Substitutions in a nanobody directed at archease

An arginine stands out from a strand of the protein archease, the target here, and faces acidic side chains on the nanobody binder. Beside it runs a loop with an exposed proline and valine, leading into a neighboring strand. All structures and changes in binding described here are computed, with none measured at the bench.

Target sequence: MRWEETEHTADVGIRAYGQTAGELFANAAEGMFSLVADLDGVRPVGEVEVRVTADDAPSLLVKWLSDLLYLHETEHLLFRSFDVRIEGTSLQGKARGEAIDKERHELKLVIKAVTYHRLSVDLERGVAEIIFDI

Starting binder: QVQLVESGGGLVQAGDSLRLSCAASGLTPSKYAMGWFRQAPGREREFVASIWWSDGETYGTDSVKGRFAISRDNAKNTMYLQMNSLKPEDTAVYYCAAKKSTSYTNDFDYWGQGTQVTVSS

The predicted pose of the binder on its target:
């Protein structure tokens, strides 16, 4: 299992899994964008690169997801596949997808922000929990 | 100066297999998403499958999942579409296409002239 939606009353969240930190962060991004759109119809024919640093793993995850969300909002892109490399507190990620096509893409939720609320990243167990502001 | 040349089309029977080739020249495929499209008579051209040359990631539409497989040969700058369990509805002109990896538009930049695939029942 790469990720799953978690139950909340006013917001939406995910729990992501990965055997490595990079896999965990990639699966978290997939989970976030699966809330935004039906990714089955998103063709991975374009690519962006994201580079971020942070003081710890939870902050690094927030920056990673927030940068992708920013690109989605400002460049009108959807992403369906992700490759993440983490060295210490530095992340280099690639996200593949395409421009939003209202005729082909089924949009779902609008995510306003990645939050720190109940945020947890357990690299030893390979599990992260994230709540989004909608 | 980019050229994409399809080959391997033909007439086959339902259930048969066929392998299409797309020879690329004038571009470095690793800087592109490469893909196959098809157009049946009276229908709009539709996306079939794509591959990233750099790491081999593939994507295919639901209509061909499990039957078609896209692949590449880096040494020959050639992309392939292996088509198995062909059905009459797969009858179309098949086009290879290339799109710069950094382009934010959904349009593919370069197109081949196409190869006809006809599947009889």
């Amino acid at each position: 299992m790469r990720w799953e939606e978690t139950e909340h009353t006013a917001d939406v969240g995910i729990r992501a899994y990965g055997q490595t930190a990079g896999e965990l962060f990639a699966n978290a991004a997939e989970g976030m964008f699966s809330l935004v759109a039906d990714l089955d119809g998103v063709r991975p024919v374009g690519e962006v690169e994201v580079r971020v640093t942070a003081d710890d793993a939870p902050s690094l995850l927030v920056k990673w997801l927030s940068d992708l969300l920013y690109l989605h909002e400002t460049e009108h892109l959807l992403f369906r596949s992700f490759d993440v490399r983490i060295e210490g507190t530095s992340l280099q990620g690639k996200a593949r997808g395409e421009a939003i096509d209202k005729e082909r893409h089924e949009l779902k939720l609008v995510i306003k922000a990645v939050t720190y609320h109940r945020l947890s990243v357990d690299l030893e167990r390979g599990v992260a929990e994230i709540i989004f502001d909608i | 100066q980019v050229q994409l040349v399809e080959s391997g089309g033909g007439l086959v029977q339902a259930g048969d297999s066929l392998r299409l080739s797309c020879a690329a020249s004038g571009l470095t495929p690793s800087k592109y998403a490469m893909g196959w499209f098809r157009q049946a008579p009276g229908r709009e051209r539709e996306f079939v499958a794509s591959i990233w040359w750099s790491d081999g990631e593939t994507y295919g539409t639901d209509s061909v999942k499990g039957r078609f497989a896209i692949s590449r040969d880096n040494a020959k700058n050639t992309m392939y579409l292996q088509m198995n369990s062909l059905k009459p509805e797969d009858t179309a002109v098949y086009y290879c296409a290339a799109k710069k990896s950094t382009s934010y538009t959904n349009d593919f930049d370069y197109w081949g002239q196409g190869t006809q695939v006809t599947v009889s029942s």

Numbering is sequential along each chain and follows no antibody scheme. The binder's CDR2 meets target R96 through S54, D55 and E57, and the target loop around P44 through W52 and Y59. A33 in CDR1 lies against target V45, while CDR3 runs past V45 and E47 toward L77 and A99. Each mutant is made from the current lead, initially the starting binder, and compared with it.

Mutant 1. As a variant of the current lead, Y59I is predicted to be a much weaker binder. The CDR2 tyrosine hydrogen bonds to the backbone of target D40 and rests against R43, P44 and R80. Isoleucine has neither its reach nor its hydroxyl, a likely reason for the loss, although the mutant cannot be placed reliably on the target.

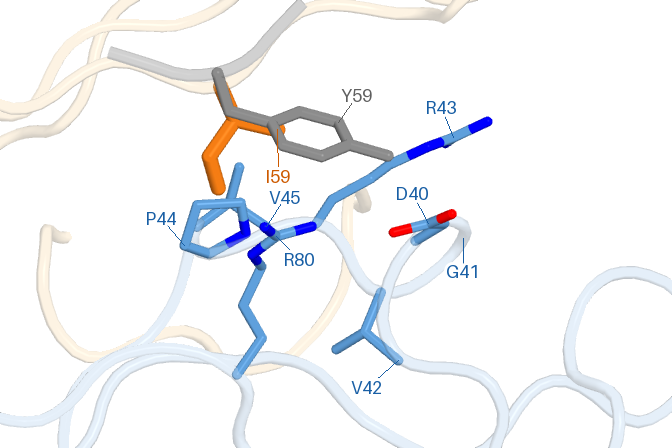
Y59I overlaid on the earlier design's pose, with the old side chain gray, the new one orange, and target residues including D40, R43, P44 and R80 blue. Throughout, dashed lines are the polar contacts of just the one model drawn; the description keeps to bonds found in a majority of the models.

Mutant 2. If S50G is introduced, binding is expected to weaken sharply. This CDR2 serine only grazes target P44 and V45, so its contacts do not explain the result, and the mutant's binding mode is uncertain. Glycine may loosen the strand that supports the neighboring contact residues.

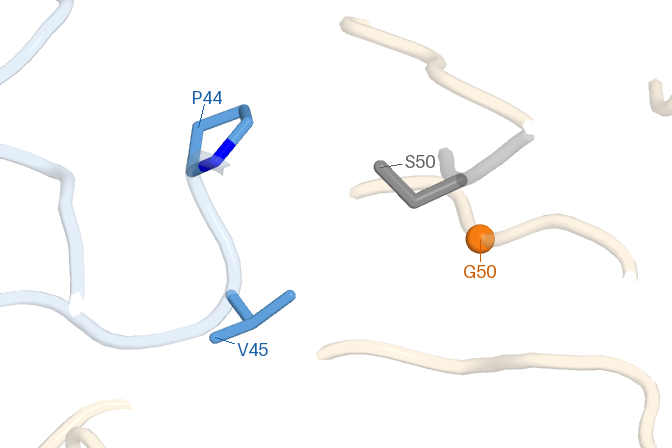
S50G beside target P44 and V45.

Mutant 3. S101L/Y104F seems to hurt predicted binding. In CDR3, L101 keeps the serine's backbone hydrogen bond with target E47. F104 retains the tyrosine's contacts with target V48 and L77 and spreads onto G46, E47, G97 and E98, while binder S54 loses its hydrogen bond to target R96. The wider contact brings no net benefit, and neither substitution can be singled out.

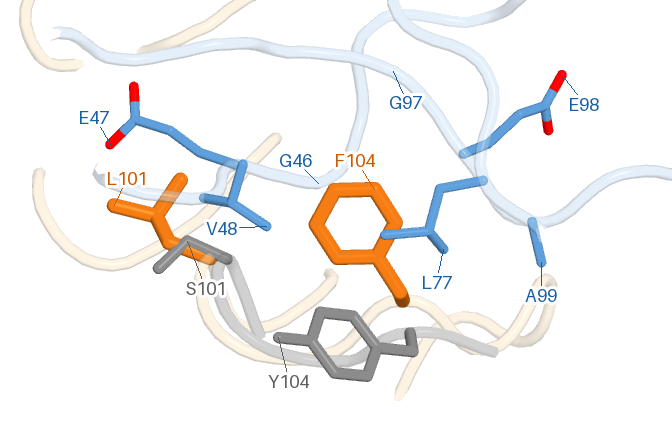
S101L/Y104F with target E47, V48, L77 and E98.

Mutant 4. In this binder, K99Y/N106M greatly reduces computed binding. Both positions are in CDR3. Y99 touches target V45 and G46 but lacks the lysine's hydrogen bond to the V45 backbone. M106 gives up the asparagine's bond to the target A99 backbone and lies among G46, E47, L77, F79, G97 and E98. Binder S101 loses its backbone pairing with target E47, and binder Y104 trades target L77 for L71. The added bulk may pull CDR3 out of register.

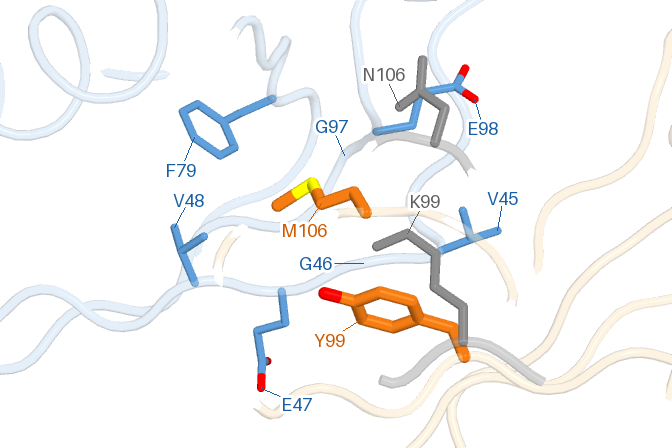
K99Y/N106M near target V45, G46, E47 and F79, with the old binder overlaid on the new pose.

Mutant 5. W52R/Y59Q is modelled as a far weaker binder than the current lead, with no dependable placement. The tryptophan covers target P44 through E47 and R96, and hydrogen bonds to the P44 backbone. Arginine would bring positive charge near target R96, while glutamine removes the ring at binder position 59. Either could be responsible.

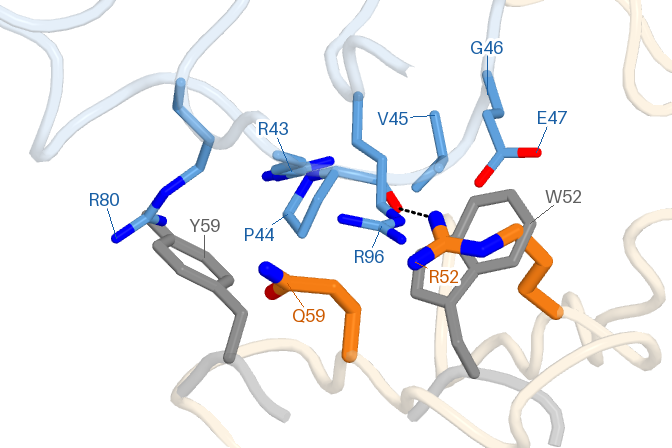
W52R/Y59Q around target R43, P44, V45 and R96.

Mutant 6. With N106Y introduced, binding is predicted to fall steeply. The tyrosine still touches target A99, but the contact with E98 and the hydrogen bond to the A99 backbone disappear. As the methionine in mutant 4 also loses this bond, the position appears to suit a compact polar side chain.

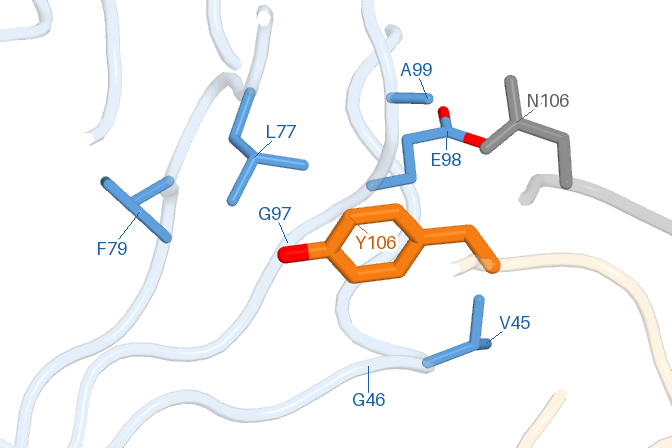
N106Y near target G97, E98 and A99.

Mutant 7. D55L/Y59W looks very damaging to computed binding. Leucine cannot form the aspartate's salt bridge with target R96, and tryptophan replaces the hydroxyl that reaches the target D40 backbone with a bulkier ring system. The modelled complex is too uncertain to show new contacts, and the two effects cannot be separated.

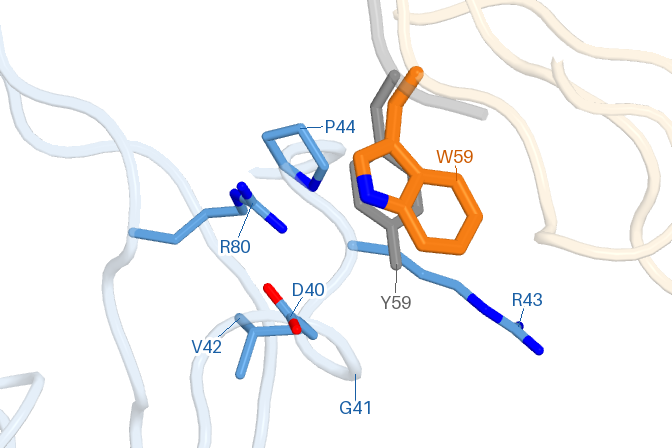
Y59W with target D40, R43, P44 and R80.

Mutant 8. In this binder, W52I/T102K boosts predicted binding. I52 keeps only target V45 and R96 from the tryptophan's footprint, losing the hydrogen bond to P44, and binder S54 lets go of target R96. In CDR3, where threonine just brushed target E47, K102 forms a salt bridge with target E49. Positive charge plausibly suits this acidic strand, but the gain belongs to the pair. Both substitutions enter the current lead.

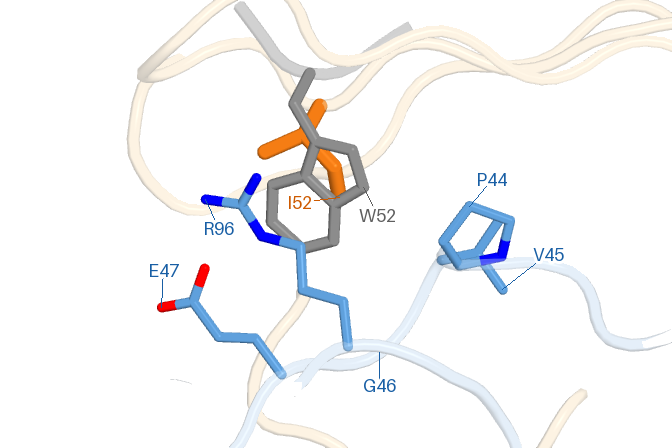
W52I with target P44, V45, E47 and R96.

Mutant 9. As a variant of the new lead, S101D is expected to be a much weaker binder. The backbone hydrogen bond with target E47 survives, but the aspartate sits close to that glutamate's negative charge. Binder K102 loses its salt bridge to target E49, and binder Y104 its contact with target E75. Repulsion probably disturbs this stretch of CDR3.

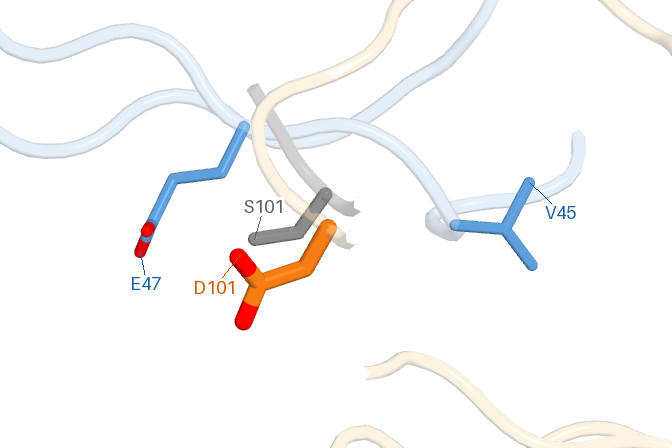
S101D beside target V45 and E47.

Mutant 10. If Y59H is introduced, modelled binding weakens. Histidine stays against target P44 and hydrogen bonds to R80, but it reaches neither R43 nor the D40 backbone. A smaller polar ring seems to do only part of the tyrosine's job.

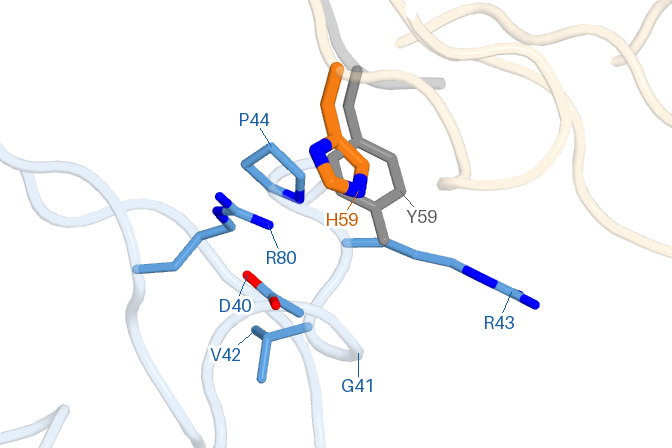
Y59H with target D40, R43, P44 and R80.

Mutant 11. A33V appears to harm predicted binding. Valine touches target V45 as alanine does, but binder I52 and K99 no longer nestle against that residue, even though K99 picks up a hydrogen bond to its backbone. The extra methyl groups may crowd the pocket that receives V45.

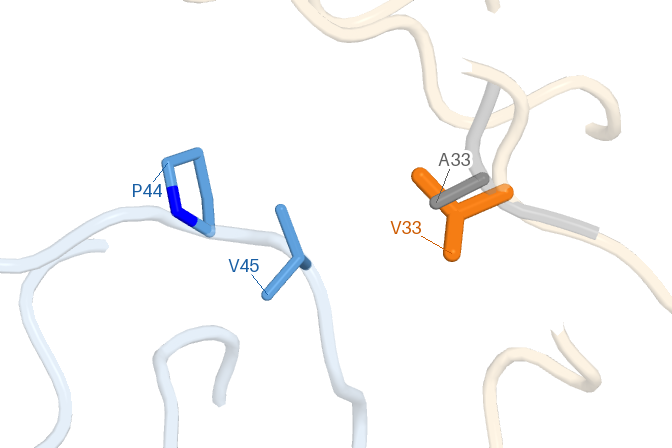
A33V facing target P44 and V45.

Mutant 12. I52P reduces computed binding by a wide margin. Isoleucine contacts target V45 and R96, whereas proline only skims R96. Binder D55 and E57 lose their salt bridges to that arginine, and E57 also loses its hydrogen bond to target S81. Proline likely reshapes CDR2 and moves its acidic residues out of position.

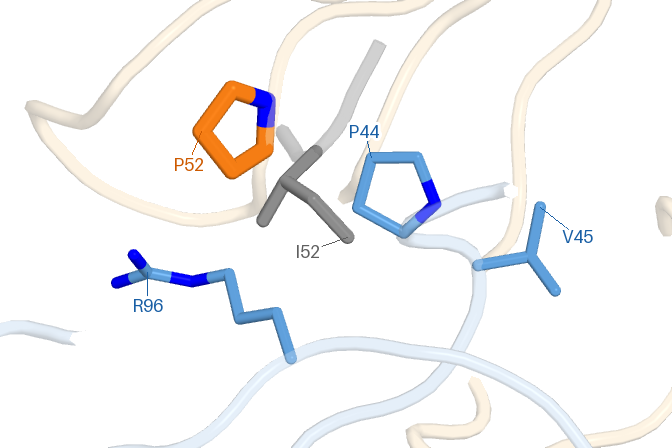
I52P near target P44, V45 and R96.

Mutant 13. D55W/Y104K is predicted to be a far weaker binder than the current lead. Tryptophan removes the charge with which binder D55 pairs with target R96. Lysine replaces a ring lying against target V48, E75 and L77, a partly hydrophobic patch. No trustworthy complex emerges and neither substitution is isolated, though mutant 7 also fares badly without D55.

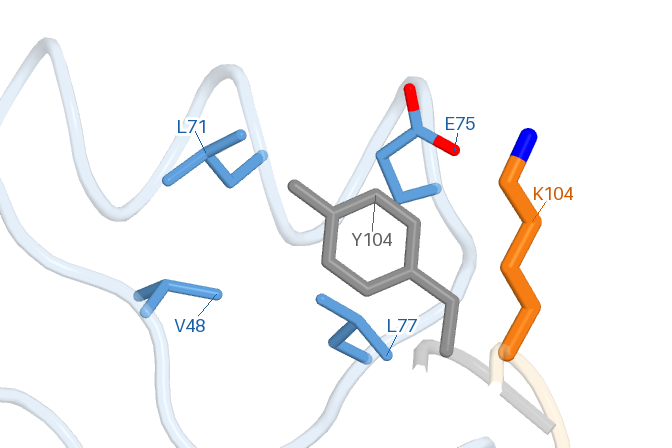
Y104K overlaid on the earlier design's pose, among target V48, L71, E75 and L77.

Mutant 14. Once Y104L is introduced, binding is expected to improve. Leucine keeps the tyrosine's contact with target E75 but leaves V48 and L77. Binder K99 gains a hydrogen bond to the target V45 backbone, while binder K102 loses its salt bridge to target E49. The contacts do not clearly account for the gain, though a smaller nonpolar side chain may let CDR3 settle more easily. Y104L joins the current lead.

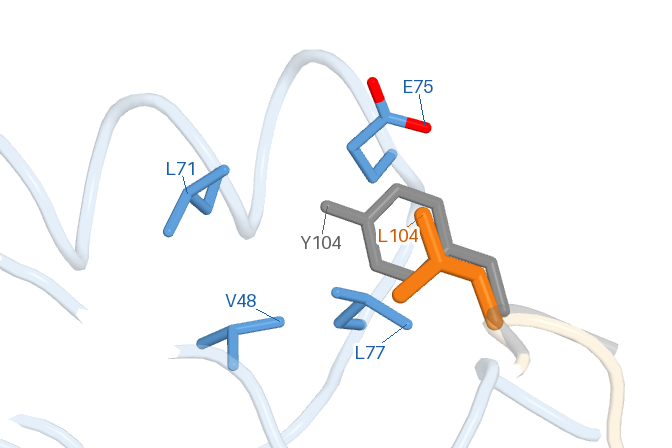
Y104L among target V48, L71, E75 and L77.

Mutant 15. S101P seems to make little difference to predicted binding. Proline preserves the backbone hydrogen bond with target E47 and adds a contact with G46. Binder L104 reaches target L77, but binder K99 loses its bond to the target V45 backbone. These changes may roughly cancel, and the current lead keeps its serine.

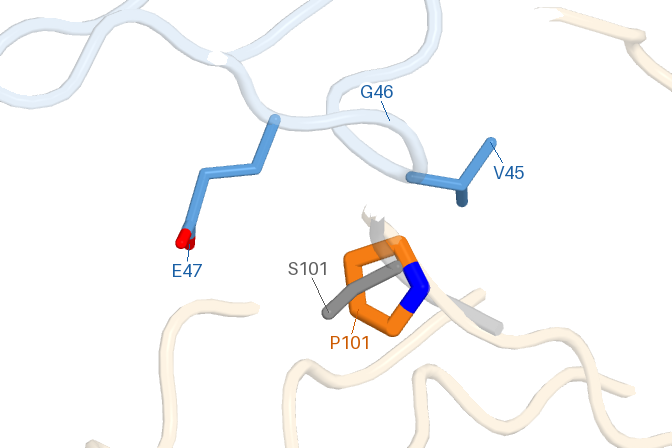
S101P along target V45, G46 and E47.

Mutant 16. In this binder, S101L boosts modelled binding. Leucine holds the backbone bond with target E47 and also leans against that residue, adding contact without aspartate's repulsion. Binder L104 gains target L77, while binder I52 slips off target V45. S101L is carried forward. Its poorer showing in mutant 3 may reflect the accompanying Y104F or the different background.

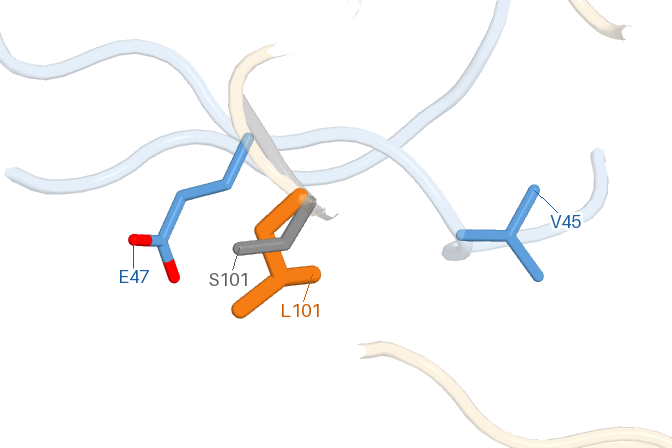
S101L beside target V45 and E47.

The best design overall is mutant 16, which carries W52I/S101L/T102K/Y104L. It is predicted to bind far better than the starting binder, and its interface is modelled with confidence.

Final binder: QVQLVESGGGLVQAGDSLRLSCAASGLTPSKYAMGWFRQAPGREREFVASIIWSDGETYGTDSVKGRFAISRDNAKNTMYLQMNSLKPEDTAVYYCAAKKLKSLTNDFDYWGQGTQVTVSS

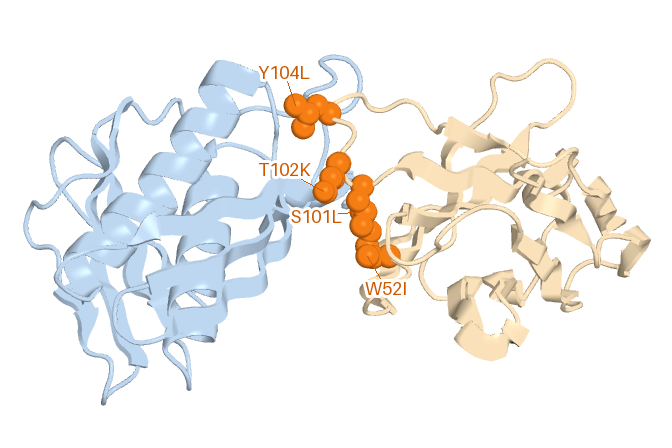
The whole final complex, with the target pale blue, the binder pale orange, and side chains that differ from the start as orange spheres.

The predictions favor a binder that meets target R96 with acidic side chains at 55 and 57, with isoleucine at 52 alongside. They favor tyrosine at 59, long enough to lie across target R43 and P44 and hydrogen bond to the D40 backbone, with framework F47 also against R43. Target V45 is best received by a small residue at binder position 33, flanked by K99 and F108.

In CDR3, the predictions favor backbone pairing with target E47, leucine at 101, leucine at 104 against target E75 and L77, and asparagine at 106 for the target A99 backbone. Binder K102 is retained, but its own contribution is unresolved, as its salt bridge is absent from the final complex. The changes to avoid are negative charge at 101, glycine at 50, proline at 52, added bulk at 33 or 106, and the tested replacements for Y59. Removing the charge at 55 or 99 also looks unfavorable, although those changes appear only in double mutants.